# Designing a minibinder for a FAD-binding FR-type domain

The target is a FAD-binding FR-type domain-containing protein from unclassified Euryarchaeota.

Target sequence: MMREPAPARSSAVPKPAVAELPVKFRSGKHTAVVKEVFDIATKYPETYLIRFTFENEPVFDFEPGQFISLFAEKDGKRISRPYSIASWPENKDHLELCIKVVEGGFMSNYLHKVPVGTKLGSIGPLGRFVMPEPVEHDTVFVATGTGVAPFVSMLGHLFATGLDAGRTFTVVHGVRYVHDLIYRDLFERWEREHLNFRFLPTVSRPETPDWKGHVGYVQKVLQEEIKDPRTKQVYICGLHDMVEQVNALCRELGFALIRFEKWD

Starting binder: MPKSQEELLEEAKNLLRAIDAAGTGVYDKENQEDDESSSSASSSSIRSALESFASMSKEEQKELLELLKEMLEDLR

The predicted pose of the binder on its target:
């Protein structure tokens, strides 16, 4: 079950000295093509995954934690919305976003029903909510709702590249109901596959006594489960009030480094 | 008077930096250096976008600047 870092994973083939650009950032306009749309939390307001390829170009490279903005038209007016990229750069098959339906909102409802093959304008990748490499601290990710999306991207990248070696990673994910725990199967699989990873879901309103995990908000989990915060870094992503409260708590607990991204 | 290429590039740079930073923050307990820990990675994305922008016609540049302004308004 334990995955040990393999010293030869990057040394199997000598790298060319100069022939290839080390990073290909294709920031700018891209035409996104809908590849797949499906629900991962099926009770209203639903949460769904939407996957894209790009017209006449490969899935572009990006840094985990970055977002794209998608453009659509409503009644002759252009509307844009940013979405954190939930896939990781090693996935060359598609780019994935995780979107919760917003009652009365346009884009989240439009994309939920969009046919496969639909083309949308997009701009990206952009954003500075990223994880510098190498990872120099054990890391705690704190998210509510779809704020977990950038952390899926970061962890997927870390595990795919072995950059997690020698560090621990913990996801604290808060949702209202058990059925809102998106990416739960993925995180539980990663917890089985990686001894240095913990998944700590918390549910503020469990509907039955069948839920055996944490009950309440992410702050409670941080206080109960995270030891030695002064040697750790924390990343916080979600709704404005959660981010502000958790940031204040993490400063009080003495985390060495705090990064956050607020959503309205 | 039409804007120079340098003025268009500076406007694009300012818009991209604002979009990049929207809603984010960094606190480094030991160094007190807010906003610097991710700037190099973010700078690569902005540099790539500015290179693409610089290669566009003025008509294309004007259109992209309007899109960037709309994105920033939608982030606020």
């Amino acid at each position: 079950m334990m995955r040990e870092p393999a010293p030869a994973r990057s040394s199997a083939v000598p790298k060319p000295a100069v022939a290839e650009l080390p990073v290909k950032f294709r920031s700018g306009k891209h035409t996104a093509v809908v590849k797949e749309v499906f629900d991962i939390a099926t009770k209203y307001p639903e949460t769904y995954l939407i996957r894209f390829t790009f017209e006449n170009e490969p899935v572009f490279d990006f840094e985990p934690g970055q977002f794209i903005s998608l453009f659509a038209e409503k009644d002759g007016k252009r509307i844009s919305r940013p979405y954190s990229i939930a896939s990781w750069p090693e996935n060359k098959d598609h780019l994935e976003l995780c979107i919760k339906v917003v009652e009365g909102g346009f884009m989240s409802n439009y994309l939920h029903k969009v046919p496969v093959g639909t083309k949308l304008g997009s701009i990206g990748p952009l954003g500075r909510f990223v994880m510098p490499e190498p990872v120099e601290h054990d890391t705690v990710f704190v998210a509510t709702g779809t704020g977990v999306a950038p952390f899926v991207s970061m962890l997927g990248h870390l595990f795919a590249t072995g950059l997690d070696a020698g560090r621990t990673f913990t996801v604290v994910h808060g949702v209202r109901y058990v059925h809102d725990l998106i990416y739960r199967d993925l995180f539980e699989r990663w917890e089985r596959e990686h001894l240095n990873f913990r998944f700590l879901p918390t549910v503020s309103r469990p509907e039955t006594p069948d839920w055996k995990g944490h009950v309440g908000y992410v702050q409670k989990v941080l206080q109960e489960e995270i030891k030695d915060p002064r040697t750790k870094q924390v990343y916080i992503c979600g709704l404005h009030d959660m981010v502000e409260q958790v940031n204040a708590l993490c400063r009080e607990l003495g985390f060495a480094l705090i990064r956050f991204e607020k959503w309205d | 008077m039409p804007k120079s290429q340098e003025e268009l590039l500076e406007e694009a740079k300012n818009l991209l930096r604002a979009i990049d930073a929207a809603g984010t923050g960094v606190y480094d307990k030991e160094n007190q250096e807010d906003d610097e820990s991710s700037s190099s990675a973010s700078s690569s994305s902005i540099r790539s976008a500015l290179e693409s922008f610089a290669s566009m016609s003025k008509e294309e540049q004007k259109e992209l600047l309007e899109l960037l302004k709309e994105m920033l308004e939608d982030l606020r």

All structures and binding effects described here are computational predictions, not measurements.

## Round 1: T24→S + L64→E

Problem: How does the starting binder respond to T24→S in strand 1 and L64→E in helix 3?

Solution: It ranks lower. Binder T24 hydrogen-bonds to target R128 and rests against E261; serine keeps only the E261 contact. Binder E64 retains leucine's packing on target K29 and adds a salt bridge. The lost hydrogen bond may outweigh that gain, though neither mutation is tested alone.

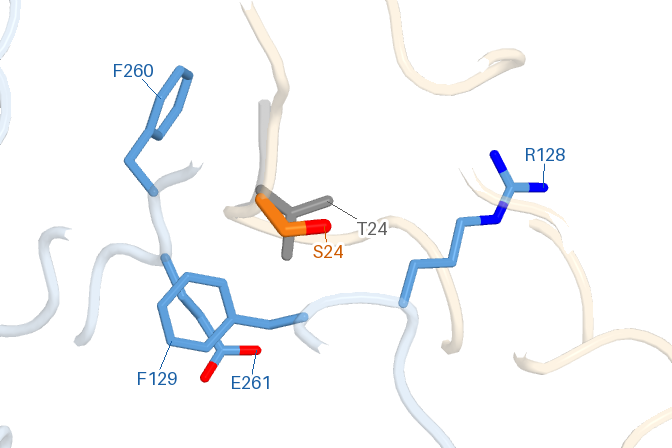
T24→S near target R128 and E261, with the old side chain gray, the new one orange and target residues blue. The close-ups each come from a single predicted structure, whose polar contacts are dashed; the discussion ignores those that don't recur across predictions.

## Round 2: G25→T + S44→K

Problem: What follows from G25→T in strand 1 and S44→K in helix 2?

Solution: The modelled interface deteriorates. Binder T25 preserves glycine's backbone hydrogen bond with target F260 and adds packing, while position 44 makes no stable contact either way. Neighbouring T24 rearranges, trading its side-chain bond to target R128 for a backbone one, so the branched threonine may disturb the strand.

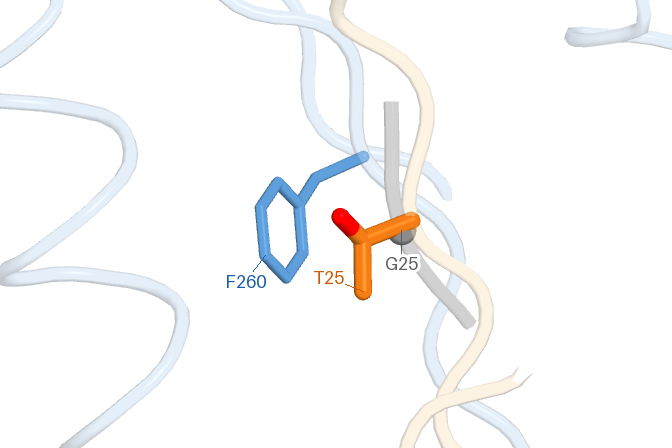
G25→T beside target F260.

## Round 3: D20→L + T24→I

Problem: Can hydrophobic residues replace polar ones at binder positions 20 and 24?

Solution: The design ranks far lower, and no reliable binding pose emerges. Binder D20 normally hydrogen-bonds to the backbone of target G127, and T24 to R128. Neither new side chain can hydrogen-bond, which plausibly removes an anchor on this target loop.

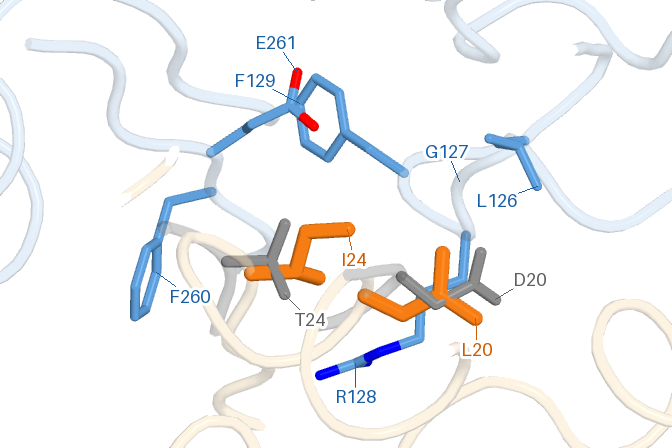
D20→L + T24→I near target G127, R128 and E261.

## Round 4: E70→Q + L75→M

Problem: What do E70→Q and L75→M, both in helix 3, do to the design?

Solution: The modelled interface improves, and this becomes the current lead. Binder position 70 exchanges a salt bridge with target R78 for packing on F71. M75 keeps leucine's contact with target P82 and also reaches F67, while binder T24 gains a backbone hydrogen bond to R128. Long, flexible methionine may cover the hydrophobic patch better, but the credit belongs to the pair.

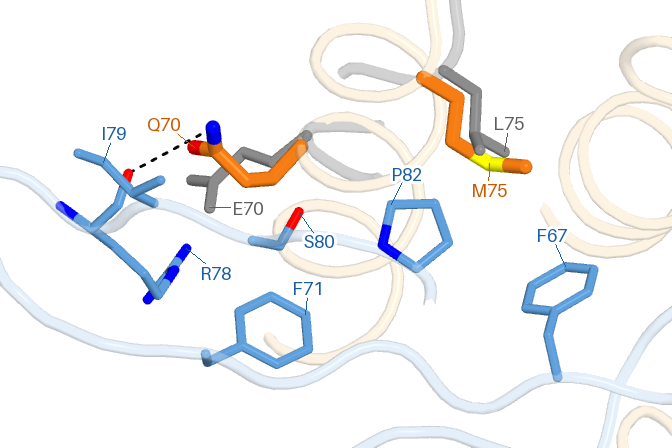
E70→Q + L75→M among target F67, F71, R78 and P82.

## Round 5: D28→V + S44→N

Problem: How do D28→V in strand 1 and S44→N in helix 2 compare with the current lead?

Solution: The ranking is essentially unchanged, so the lead stays. Binder V28 lies against target L257 just as aspartate does, suggesting that charge matters little there. N44 gives up only a faint contact with target E63. Binder T24 loses its backbone bond and packing with target R128 at no evident net cost.

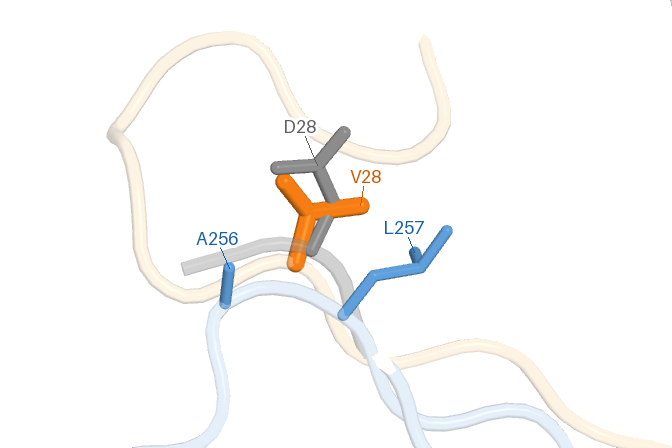
D28→V beside target A256 and L257.

## Round 6: G23→F + S38→Y

Problem: What happens when binder loop positions 23 and 38 become aromatic?

Solution: The variant ranks lower. Binder F23 keeps the backbone hydrogen bond with target K262 and adds packing on P82, E261 and W263. Y38 packs on target R128 instead of hydrogen-bonding through its backbone, and binder T24 also loses its backbone bond to R128. The added bulk may displace useful interactions.

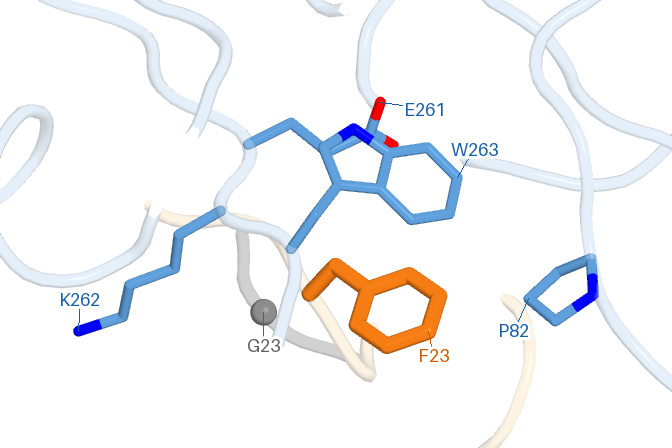
G23→F near target P82, E261, K262 and W263.

## Round 7: I19→V + D35→W

Problem: How does the binder fare with I19→V in helix 1 and D35→W in a loop?

Solution: Its modelled interface deteriorates. The smaller V19 still touches target F67. Binder W35 packs on target R128, which aspartate only grazes, and binder T24 loses its hydrogen bonds and packing with that arginine. Tryptophan may be drawing R128 away, although a cost from valine cannot be excluded.

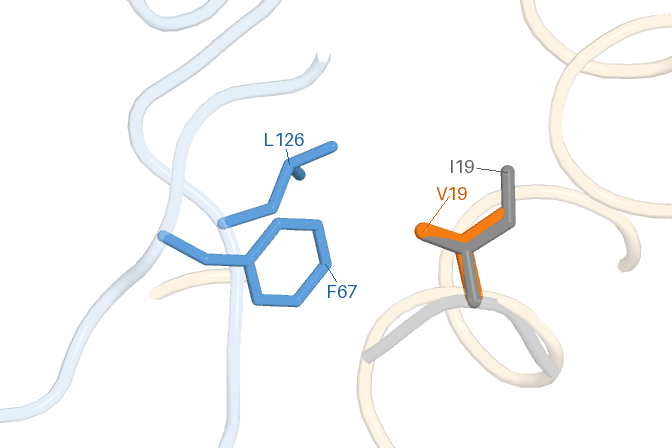
I19→V near target F67 and L126.

## Round 8: L50→Y + D74→E

Problem: Where does L50→Y in helix 2, paired with D74→E in helix 3, rank?

Solution: It ranks lower than the current lead. Binder D74 hydrogen-bonds to both the backbone and side chain of target S80. E74 forms a salt bridge with R81 but loses the S80 bonds, probably because its extra carbon overshoots. Position 50 has no lasting target contact, so any effect there would be indirect.

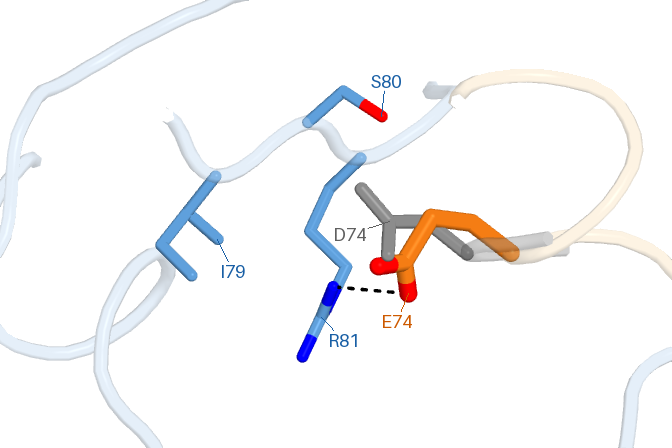
D74→E beside target S80 and R81.

## Round 9: G23→R + S48→I

Problem: What is the effect of G23→R just before strand 1 and S48→I in helix 2?

Solution: The modelled interface deteriorates. Binder R23 retains the backbone bond with target K262 and packs on K262 and W263. I48 still touches target F25 but lacks the hydroxyl that bonds serine to its backbone. That loss, or crowding at position 23, could be responsible.

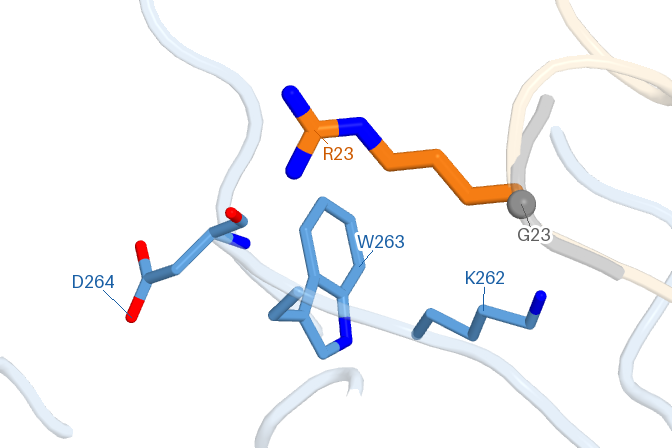
G23→R near target K262 and W263.

## Round 10: A54→K + Q70→N

Problem: How does the current lead take A54→K in helix 2 and Q70→N in helix 3?

Solution: The result ranks far lower, and the pose shifts. Binder N70 loses glutamine's contact with target F71, while position 54 stays clear of the target. Binder L16 leaves target L126, and T24 loses its hydrogen bonds to R128, which finds other partners. The local changes do not explain so large a rearrangement.

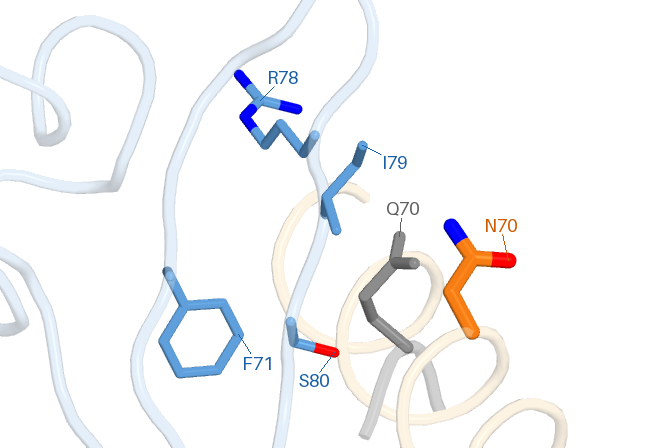
Q70→N near target F71 and R78.

## Round 11: G23→M + N31→K

Problem: What comes of the binder loop mutations G23→M and N31→K?

Solution: The modelled interface deteriorates sharply. Binder M23 holds the backbone bond with target K262 and adds packing on F67, E261 and W263. Neither residue at position 31 engages the target consistently. These contacts do not account for the drop; strain from replacing a flexible glycine is one possibility.

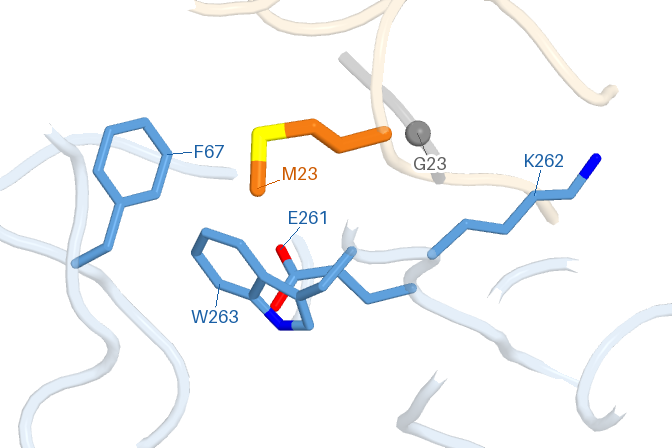
G23→M among target F67, E261, K262 and W263.

## Round 12: D20→Q + Y27→W

Problem: How do D20→Q in helix 1 and Y27→W in strand 1 affect the ranking?

Solution: The design ranks lower. Binder W27 reproduces tyrosine's contacts with target R251 and I258. Q20 still hydrogen-bonds to target G127 and adds packing on L126, but loses the backbone bond with R128. As in round 3, this suggests that short, acidic aspartate suits the site, though it is not replaced alone.

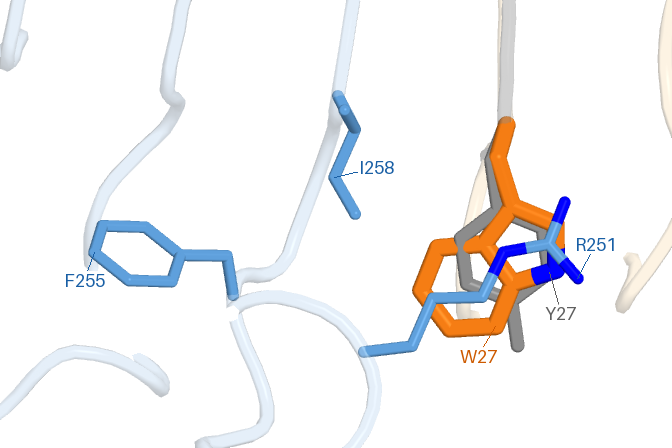
Y27→W beside target R251 and I258.

## Round 13: S44→P + L67→D

Problem: What results from S44→P in helix 2 and L67→D in helix 3?

Solution: This variant ranks higher and becomes the current lead, retaining Q70 and M75. Binder L67 packs on target K29, F71, R78 and I123. Aspartate keeps the F71 and I123 contacts and forms salt bridges with the two basic residues, a sensible match for their charge. Binder P44 trades a slight touch on target E63 for packing on F25, and may steady the start of its helix. Either mutation could drive the gain, which comes despite binder Q70 leaving target F71.

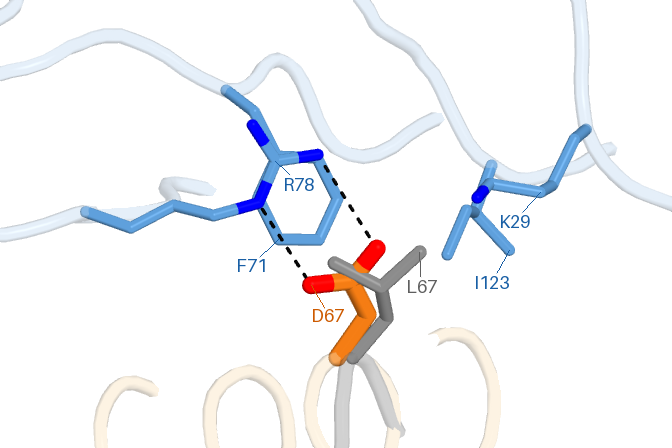
L67→D among target K29, F71, R78 and I123.

## Round 14: G23→M + S38→W

Problem: How does the current lead respond to G23→M and S38→W in its loops?

Solution: The modelled interface deteriorates. Binder M23 adds packing on target F67. W38, unlike serine in this lead, packs on target R128 and bonds to it through the backbone, while binder T24 loses its hydrogen bond and packing there. As in round 7, tryptophan may compete for the arginine.

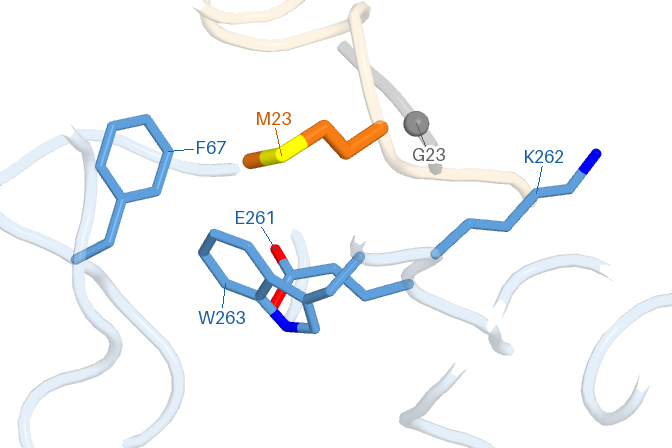
G23→M near target F67 and K262.

## Round 15: G23→M + A41→K

Problem: What happens when G23→M is instead paired with the loop mutation A41→K?

Solution: This combination also ranks lower. Binder M23 touches target W263, and K41, like alanine, finds no stable partner. Binder T24 again loses its hold on target R128, this time without a new tryptophan. Every replacement of G23 so far ranks lower whatever its companion, suggesting that the backbone here needs glycine.

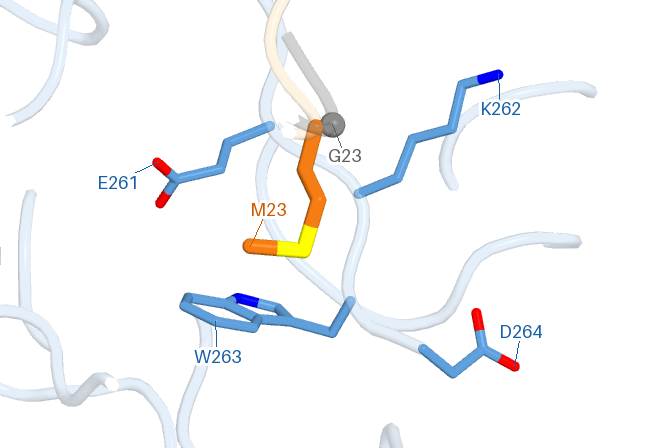
G23→M near target K262 and W263.

## Round 16: P2→N + S43→T

Problem: Do the binder loop mutations P2→N and S43→T alter the ranking?

Solution: It stays about level, and neither is kept. Neither position makes a steady target contact before or after, which fits the neutral outcome.

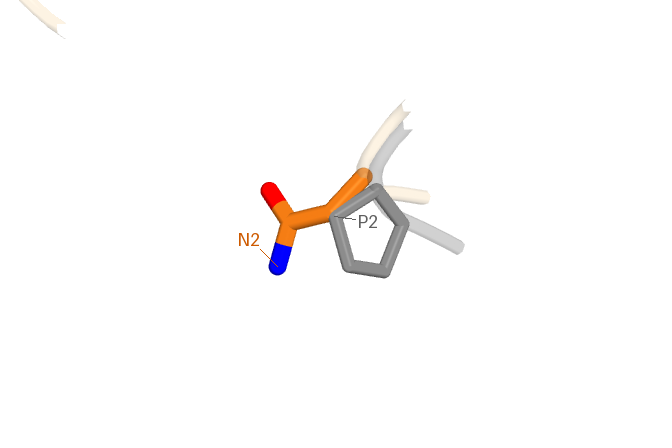
P2→N, with no target residue close enough to draw.

## Round 17: L64→F + D74→N

Problem: What do L64→F and D74→N in helix 3 do to the modelled interface?

Solution: It is about as good as before, so the current lead remains. Binder F64 packs on target K29 and I123 as leucine does. N74 loses the salt bridge with target R81 but preserves the hydrogen bonds to S80. Set beside glutamate in round 8, this suggests that length matters more than charge at position 74.

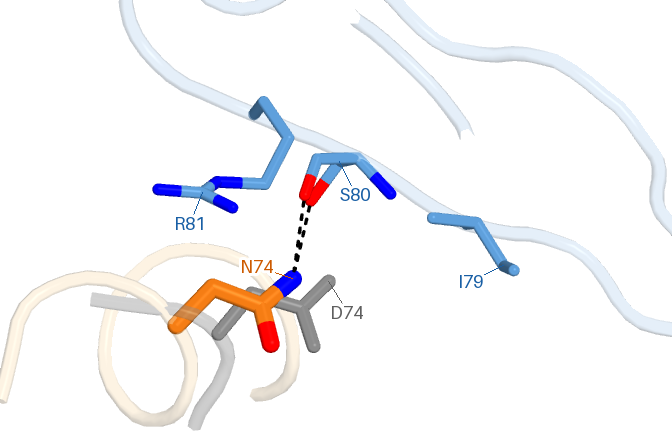
D74→N beside target S80 and R81.

## What this target wants from a binder

The best design carries S44→P + L67→D + E70→Q + L75→M. It ranks far higher than the start, with a confidently predicted interface.

Final binder: MPKSQEELLEEAKNLLRAIDAAGTGVYDKENQEDDESSSSASSPSIRSALESFASMSKEEQKELLEDLKQMLEDMR

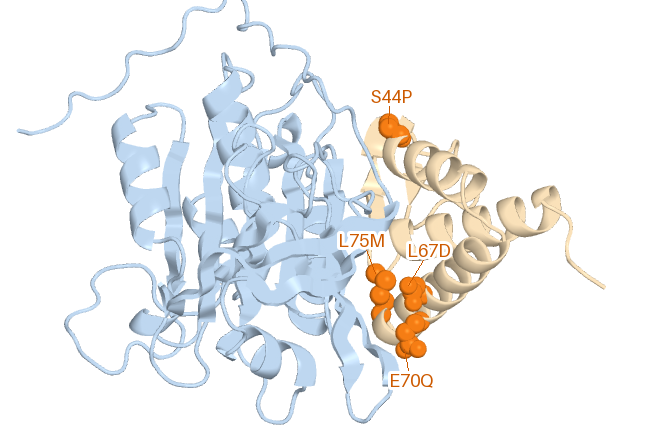
The final complex, with the target pale blue, the binder pale orange and side chains that differ from the start as orange spheres.

The predictions favor a binder strand whose G23, G25, Y27 and K29 form backbone hydrogen bonds with target K262, F260, I258 and A256, with glycine kept at 23 and probably 25. Beside it, they favor polar D20 and T24 holding target G127 and R128. Hydrophobic binder residues L16, I19, M71 and M75 cover target L126, F67, F71, I123 and P82.

In helix 3, the favored pattern is an acid at 67 between target K29 and R78, glutamine at 70, and aspartate or asparagine at 74 for target S80. In helix 2, it is proline at 44 and serine at 48 against target F25.

The predictions disfavor hydrophobic residues at 20 and 24 together, a longer side chain at 74, and bulky aromatics at 35 or 38 that may compete for target R128. Because the mutations come in pairs, these preferences at individual positions remain inferences.